# Tuning a nanobody against a Bacteroidota DUF2147 protein

The starting design is a 113-residue nanobody (VHH) modelled against a mix of strands and loops on a DUF2147 domain-containing protein from Bacteroidota.

Target sequence, possibly one domain of the protein: MKYILTSIFLMLTIGIHAQSVTGKWQTIDDETGKVRSVVEIYSDNGKVFGKIIEITDKSRQDRVCEACTGSNKDKPILGMVIIKDLEKDDDEWEDGTILDPESGKVYKCYITLEETNKLKVRGFIGFSLLGRTQYWTRVQ

Starting nanobody: QVQLVESGGGLVQPGRSLRLSCAASGYISRSYDIAWYRQAPGKQRELVASIISGTNTEYADSVKGRFTISRDNGKNTVYLQMNSLKPEDTAVYYCNVDGDRYWGQGTQVTVSS

Backbone model:
């Protein structure tokens, strides 16, 4: 009799703890609005990173970052760490960078969890603090 | 590649209005920040107006209440409505998209009696 109540209680705790930016996120193509890739956001040593773990277009799986400079030059885009060194400050993860593999440009970056399954990703550059904003959807 | 072409500049008297247009050759995603800058002779380029994160407009203090930035998604065009123009608004005005990535060649605005 008492073990049935314990089993029901365990099942009710599933899904309560998905409240962070970590996890897998679908990115969008800025021009089409369609899913382009999956980025895994993870914590490492107190900082937050993002790695491309899937590219939706199968014909683009072997693409390299031709436009990149430095250590990312001509490296595979699949598996590339594109978000680096974000630090949590209140409800934002900021003071990091995001790399656009298409342009090779590195932006200052912050991210915010607007809804449990909606991530705002803001990249900006230069003194103007202008750039672009995307919204990514959590992979369930 | 996106190419930007400004138009609508000219010579006007103080207190008049002008509307600047910025036509883009390619699609301007709602993800991109949009801005107008200006540069007066002998001065550094300054930010005049921007649309940030698709919806948030910001203005330099010197133009707030007089200038309005907007976009027409159907026409792939960005606008700057400039009302109550002053001699101090005399400058070359530049359209900018996606931070430092895309710039127009500028259009001259001259406000003089």
């Amino acid at each position: 009799m008492k073990y049935i109540l314990t089993s029901i209680f365990l099942m009710l705790t599933i899904g309560i703890h998905a409240q962070s930016v970590t996890g897998k996120w679908q990115t969008i193509d800025d021009e089409t609005g369609k899913v382009r890739s999956v980025v895994e956001i993870y914590s490492d040593n107190g900082k937050v990173f993002g790695k491309i773990i899937e590219i939706t277009d199968k014909s683009r799986q072997d693409r390299v970052c031709e436009a990149c400079t430095g250590s990312n030059k001509d490296k595979p885009i699949l598996g590339m760490v594109i978000i680096k060194d974000l630090e949590k400050d209140d409800d934002e993860w900021e003071d990091g960078t995001i790399l656009d593999p298409e342009s090779g440009k590195v932006y200052k970056c912050y991210i915010t969890l607007e809804e449990t399954n909606k991530l705002k990703v803001r990249g900006f550059i230069g003194f103007s603090l202008l750039g672009r904003t995307q919204y990514w959807t959590r992979v369930q | 590649q996106v190419q930007l072409v400004e138009s609508g500049g000219g010579l006007v008297q103080p207190g008049r209005s002008l509307r600047l247009s910025c036509a883009a050759s390619g699609y301007i995603s709602r993800s991109y920040d949009i801005a107008w800058y200006r540069q007066a002779p002998g001065k550094q380029r300054e930010l005049v107006a921007s649309i940030i994160s698709g919806t948030n407009t910001e203005y330099a203090d010197s133009v707030k209440g007089r200038f309005t930035i907007s976009r027409d998604n159907g026409k792939n065009t960005v606008y700057l409505q400039m009302n109550s123009l002053k001699p101090e608004d005399t400058a070359v005005y530049y359209c900018n998209v996606d931070g430092d990535r895309y710039w127009g060649q500028g259009t001259q605005v001259t406000v003089s009696s």

All structures here are computed, so read every effect on binding as a prediction, not a measurement. Numbering runs sequentially along each chain and follows no antibody scheme.

In CDR1, the binder's Ser31 and Asp33 pair backbone to backbone with the target's Thr133 and Gly131, while its Tyr27 and Ser29 meet the target loop carrying Asp30 and Glu31. CDR2 and framework residue Tyr37 gather around target Leu130. CDR3 faces target Lys105, Ile125 and Arg132.

Each candidate is built on, and compared with, the best design so far, which I call the reference. Mutations always refer to the binder.

## 1. D33N and G99S

Were the binder to take on D33N and G99S, the predicted result would be a loss of binding. Binder Asp33, in CDR1, forms a salt bridge with target Arg122, packs against Leu130 and Gly131, and hydrogen bonds to the Gly131 backbone. Binder Gly99, in CDR3, only grazes target Ile125, Leu130 and Gly131.

The candidate has no reliable pose, so its contacts are unknown. Asparagine keeps aspartate's shape but drops the charge, a plausible cause, though the serine could also contribute.

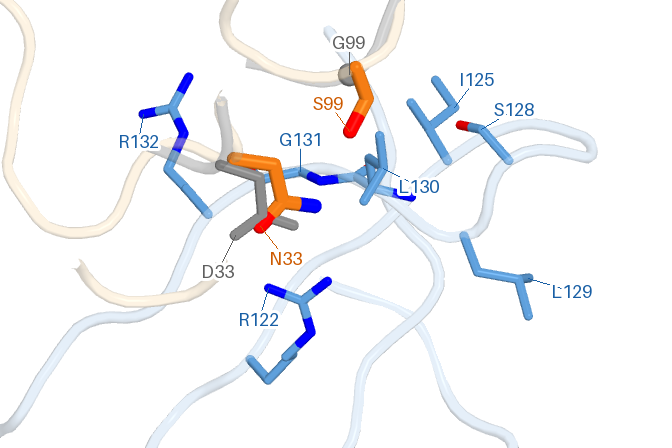
D33N and G99S laid onto the reference pose near target Arg122, Ile125 and Leu130, with old side chains gray, new ones orange and target residues blue. Dashes in these pictures mark polar contacts in a single prediction; some don't hold up in repeat predictions, and the text doesn't count them.

## 2. D33S and S53L

With D33S and S53L, the binder's predicted hold on the target is looser. Serine at 33 is too short and uncharged to replace the salt bridge to target Arg122. In CDR2, leucine removes the hydroxyl of Ser53, which packs against and hydrogen bonds to target Thr133. No dependable pose emerges, and the two effects cannot be separated.

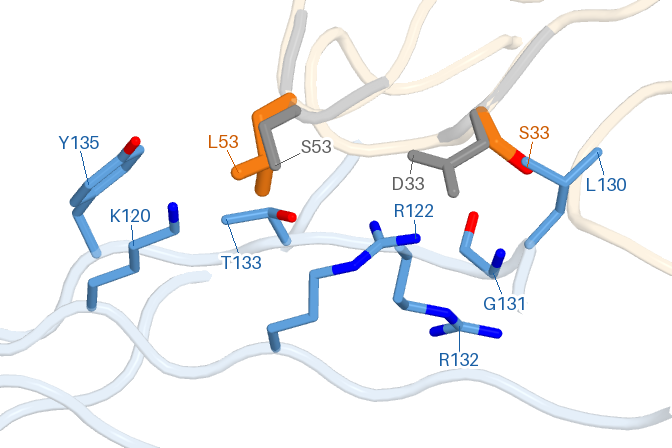
D33S and S53L laid onto the reference pose near target Arg122, Gly131 and Thr133.

## 3. S31N and D98Q

What S31N with D98Q does to predicted binding is reduce it. Binder Ser31 hydrogen bonds to target Asp30 and the Thr133 backbone, and binder Asp98, in CDR3, forms a salt bridge with target Arg132. The candidate cannot be placed with confidence. Asparagine may fit poorly beside the paired backbones, and glutamine gives up a charge, but neither is tested alone.

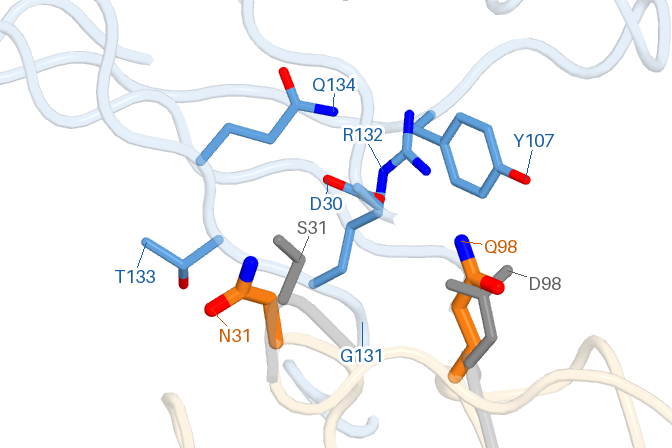
S31N and D98Q near target Asp30, Arg132 and Thr133.

## 4. Y32N

Were the binder to adopt Y32N, it would be expected to bind less well. Its Tyr32, in CDR1, packs against target Arg132, and an aromatic ring offers arginine a broad, flat partner. A small amide cannot supply that surface, which may be why the pose becomes uncertain.

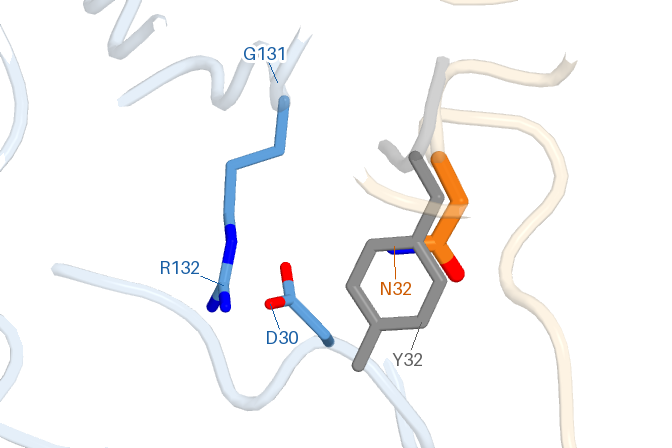
Y32N laid onto the reference pose near target Asp30, Gly131 and Arg132.

## 5. D33M

The mutation is D33M, and the modelled grip on the target is looser. Methionine could in principle pack against target Leu130, but it cannot form a salt bridge with Arg122, and no trustworthy pose results. This isolates position 33 and suggests that its short, acidic side chain matters. The starting design remains the reference.

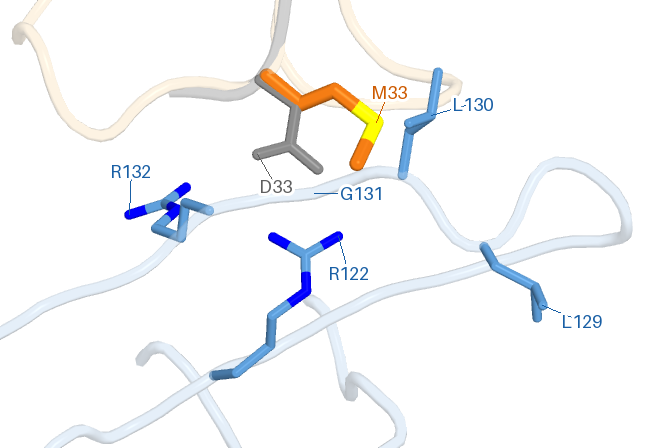
D33M laid onto the reference pose near target Arg122, Leu130 and Gly131.

## 6. S53I and R101H

Relative to the reference, S53I with R101H improves predicted binding. Like the serine before it, binder Ile53 packs against target Thr133, and it hydrogen bonds there through its backbone. In CDR3, Arg101 lies against target Ser103 and Lys105, close to the like charge of Arg132. His101 keeps the Lys105 contact without that repulsion.

Elsewhere, the binder's Gly54 gains a backbone hydrogen bond to target Lys120, and its Asp98 settles against Tyr107. Binder Tyr37 loses its bond to target Ser128, and binder Asp100 its salt bridge to Lys105. Better packing or charge relief could explain the gain. Both mutations carry forward.

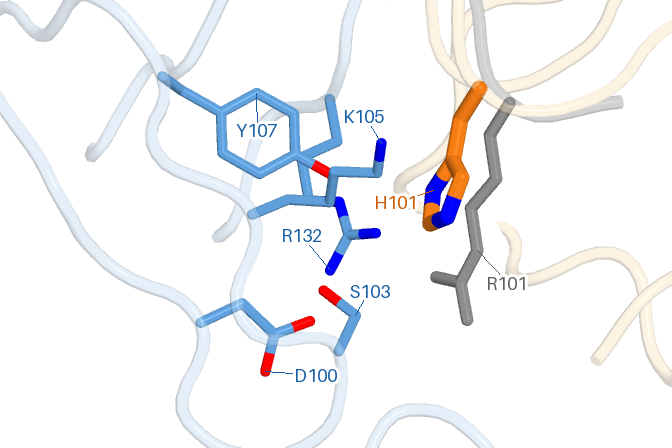
R101H near target Ser103, Lys105 and Arg132.

## 7. Y32F and D33P

Were the binder to take on Y32F and D33P, the predicted result would be a large loss of binding. No credible pose remains. Phenylalanine keeps a ring to offer target Arg132, whereas proline removes both the charge facing Arg122 and the backbone NH available for pairing with Gly131. Proline is the likelier cause, although the pair does not prove it.

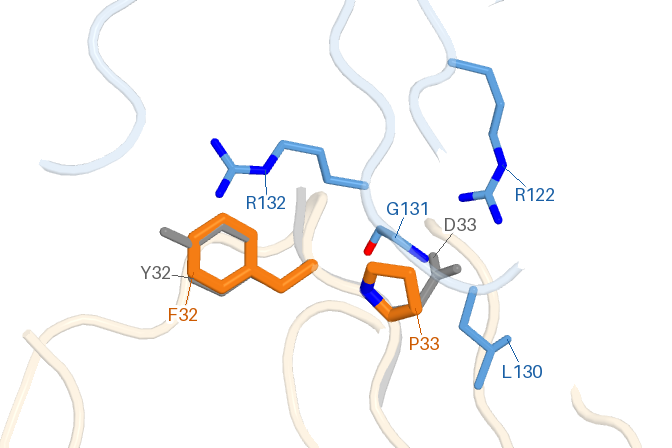
Y32F and D33P laid onto the reference pose near target Arg122, Gly131 and Arg132.

## 8. Y27F

With Y27F, the computed hold is tighter. In the reference, binder Tyr27 in CDR1 packs against target Glu31 and hydrogen bonds to the Asp30 backbone. Phe27 gives up that bond and packs against both residues. The binder's Ser31 also gains a bond to the target's Thr133 backbone, and its Tyr37 regains the one to Ser128. The ring seems to matter more than the hydroxyl, and Y27F joins the reference.

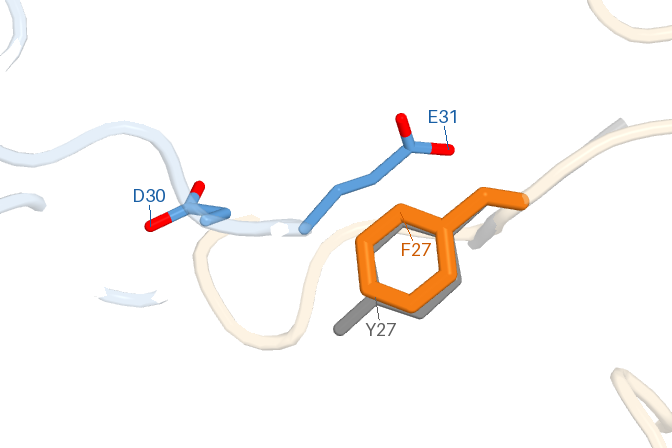
Y27F beside target Asp30 and Glu31.

## 9. G54V

The expected effect of G54V is to reduce binding sharply. Binder Gly54, in CDR2, hydrogen bonds to target Lys120 through its backbone, and with valine the complex has no convincing pose. Glycine allows close approaches and backbone angles that a branched residue resists, so crowding or loop strain is a reasonable guess.

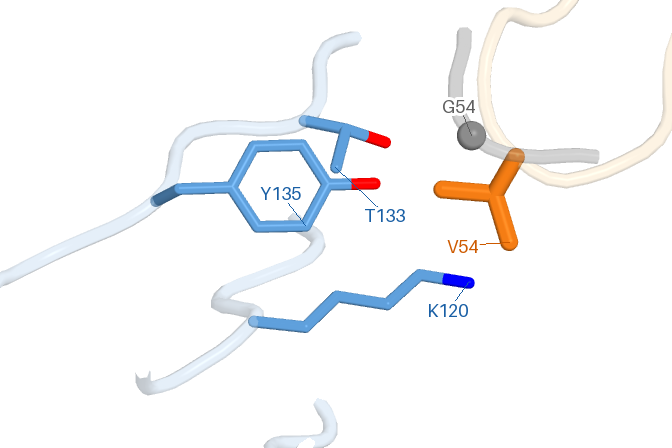
G54V laid onto the reference pose near target Lys120, Thr133 and Tyr135.

## 10. D98G and H101R

Were the binder to acquire D98G and H101R, predicted binding would improve. Binder Asp98 has a salt bridge to target Arg132 and both packs against and hydrogen bonds to Tyr107, while Gly98 merely brushes Gly131. Binder His101 rests on target Lys105, while the restored arginine only skims the target's Asp100. Binder Tyr37 loses its bond to target Ser128 again.

The contacts do not explain this gain, though glycine may let CDR3 relax. Both mutations are kept, leaving S53I as the surviving change from candidate 6.

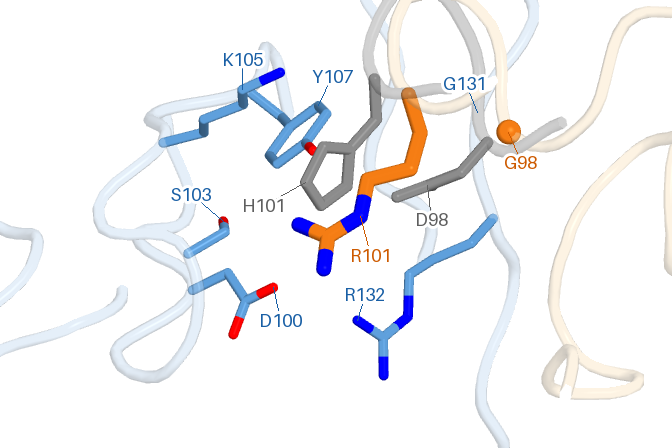
D98G and H101R near target Asp100, Lys105, Tyr107 and Arg132.

## 11. S31R

The mutation is S31R, and the predicted hold is far looser. Arginine might seem a good partner for target Asp30, to which binder Ser31 hydrogen bonds, yet no reliable pose is found. The position sits against the target's Thr133 backbone and near Arg132, where a long, positive side chain may meet both crowding and repulsion.

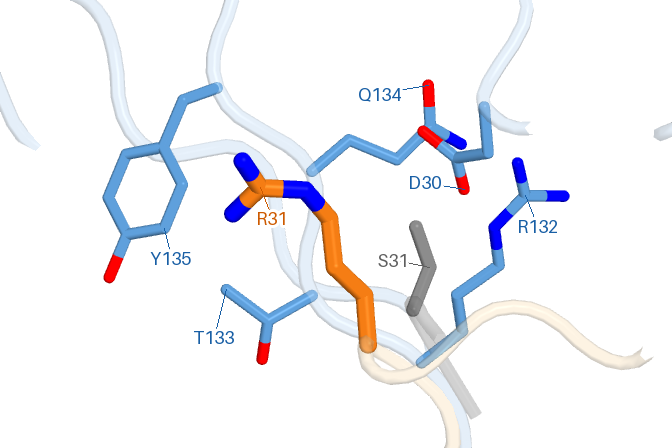
S31R near target Asp30, Arg132 and Thr133.

## 12. F27K

What F27K does to modelled binding is reduce it greatly. Binder Phe27 packs against target Asp30 and Glu31, whereas Lys27 keeps only the Glu31 contact and forms no salt bridge. Acidic as this loop is, it appears to prefer a flat ring to a flexible positive charge.

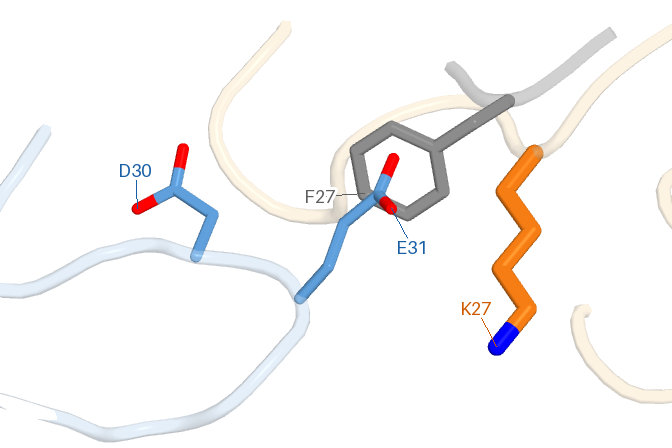
F27K beside target Asp30 and Glu31.

## 13. R101E

Were the binder to take on R101E, predicted binding would be essentially unchanged. Binder Arg101 hardly touches the target, while Glu101 forms a salt bridge with target Lys105, hydrogen bonds to Tyr107, and packs against both as well as Ile125. The binder's Asp100 and Tyr102 pick up contacts too.

In CDR2, however, binder Ile53 and Gly54 lose their backbone bonds to target Thr133 and Lys120. Gains in one loop seem to be offset in another, and the reference keeps its arginine.

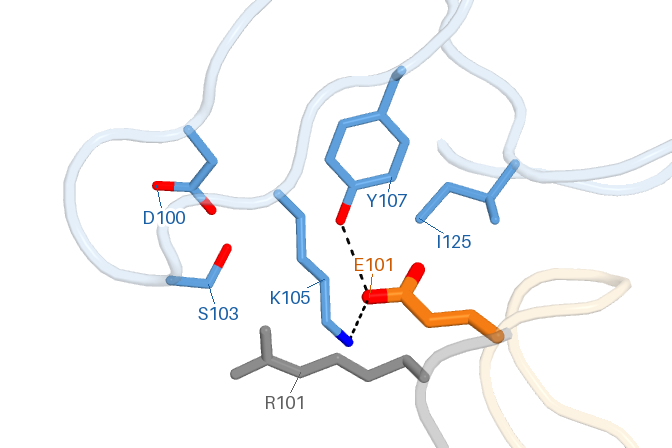
R101E near target Lys105, Tyr107 and Ile125.

## 14. S31T

With S31T, the expected grip is tighter. Binder Thr31 preserves serine's backbone pairing with target Thr133, hydrogen bonds to Arg132 in place of Asp30, and adds packing against Thr133 and Gln134. Binder Ser29 stops packing on target Asp30.

Threonine keeps a small hydroxyl side chain, adds a methyl group and favors strand geometry. That may be why it suits a site where arginine does not. S31T carries forward.

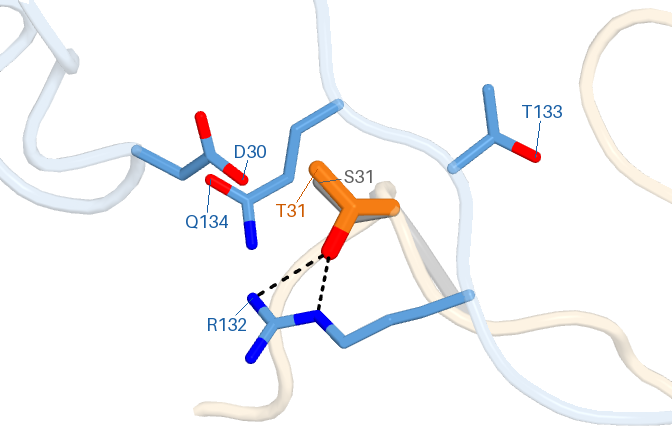
S31T near target Asp30, Arg132, Thr133 and Gln134.

## 15. D100K

Relative to the reference, D100K reduces predicted binding by a wide margin. The binder's Asp100, in CDR3, makes only glancing contact with target Lys105. Lys100 packs against target Ile125 instead, and binder Ser29 returns to packing on Asp30. These contacts do not account for the drop, but placing a positive charge near target Lys105 could.

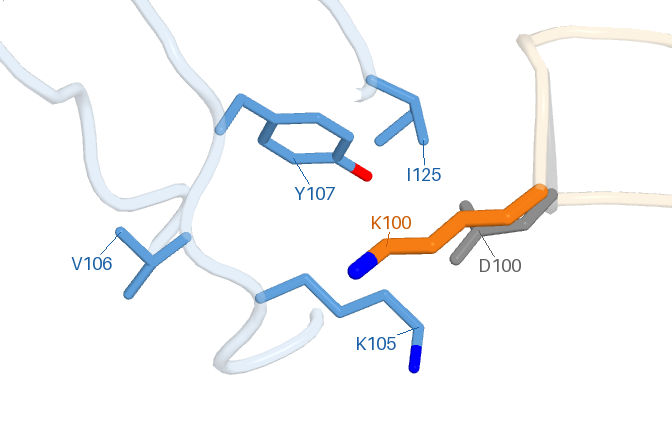
D100K near target Lys105, Tyr107 and Ile125.

## 16. G99A

Were the binder to adopt G99A, the predicted result would be an improvement in binding. Binder Gly99 just grazes target Leu130 and Gly131, while Ala99 packs against Ile125 and Leu130. Next door, binder Asp100 now packs against target Lys105 and hydrogen bonds to Tyr107, although binder Ile52 loses its Leu130 contact. The methyl group probably fills a small hydrophobic gap and may steady CDR3, and it is kept.

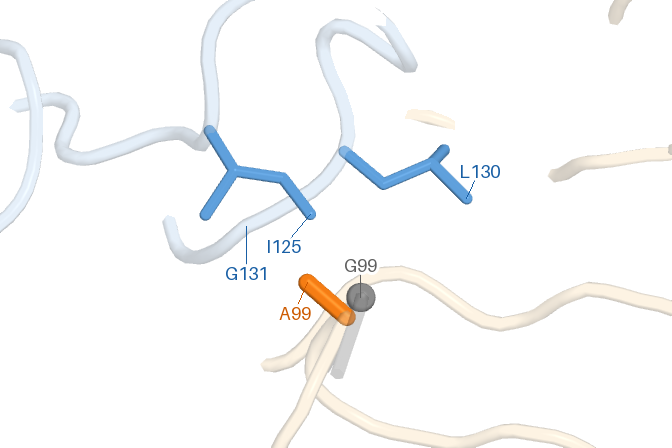
G99A near target Ile125, Leu130 and Gly131.

## What this target wants

Candidate 16 is the best overall, carrying Y27F, S31T, S53I, D98G and G99A. Its predicted binding is far better than the starting design's, and its interface is modelled with confidence.

Final nanobody: QVQLVESGGGLVQPGRSLRLSCAASGFISRTYDIAWYRQAPGKQRELVASIIIGTNTEYADSVKGRFTISRDNGKNTVYLQMNSLKPEDTAVYYCNVGADRYWGQGTQVTVSS

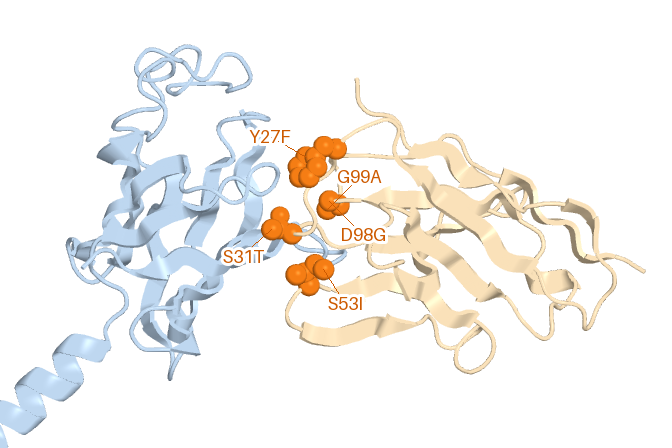
The whole final complex, with the target pale blue, the binder pale orange and side chains that differ from the start as orange spheres.

The predictions favor a CDR1 that pairs its backbone with target Gly131 and Thr133. Binder position 33 is best left as aspartate facing target Arg122, since every candidate replacing it fares worse. Position 31 suits threonine, which in the final model hydrogen bonds to both target Asp30 and Arg132. Aromatic rings are favored at binder position 32, against target Arg132, and at 27, against the Asp30 and Glu31 loop.

In CDR2, the models favor glycine at 54 beside target Lys120 and accommodate isoleucine at 53 against Thr133. In CDR3, they favor alanine at 99 against target Ile125 and Leu130, and aspartate at 100, which ends up in a salt bridge with target Lys105. Binder Ile53 and Gly98 each arrive with another mutation, so their own contributions are uncertain. Position 101 is permissive: its arginine finally pairs with the target's Asp100, but glutamate does about as well when tried.

The predictions argue against lysine at binder positions 27 and 100, arginine at 31, valine at 54, and losing the ring at 32 or the acid at 33. A nearby opposite charge or an extra contact is not enough by itself, and the favored designs keep CDR1 paired with the target while making small adjustments in fit.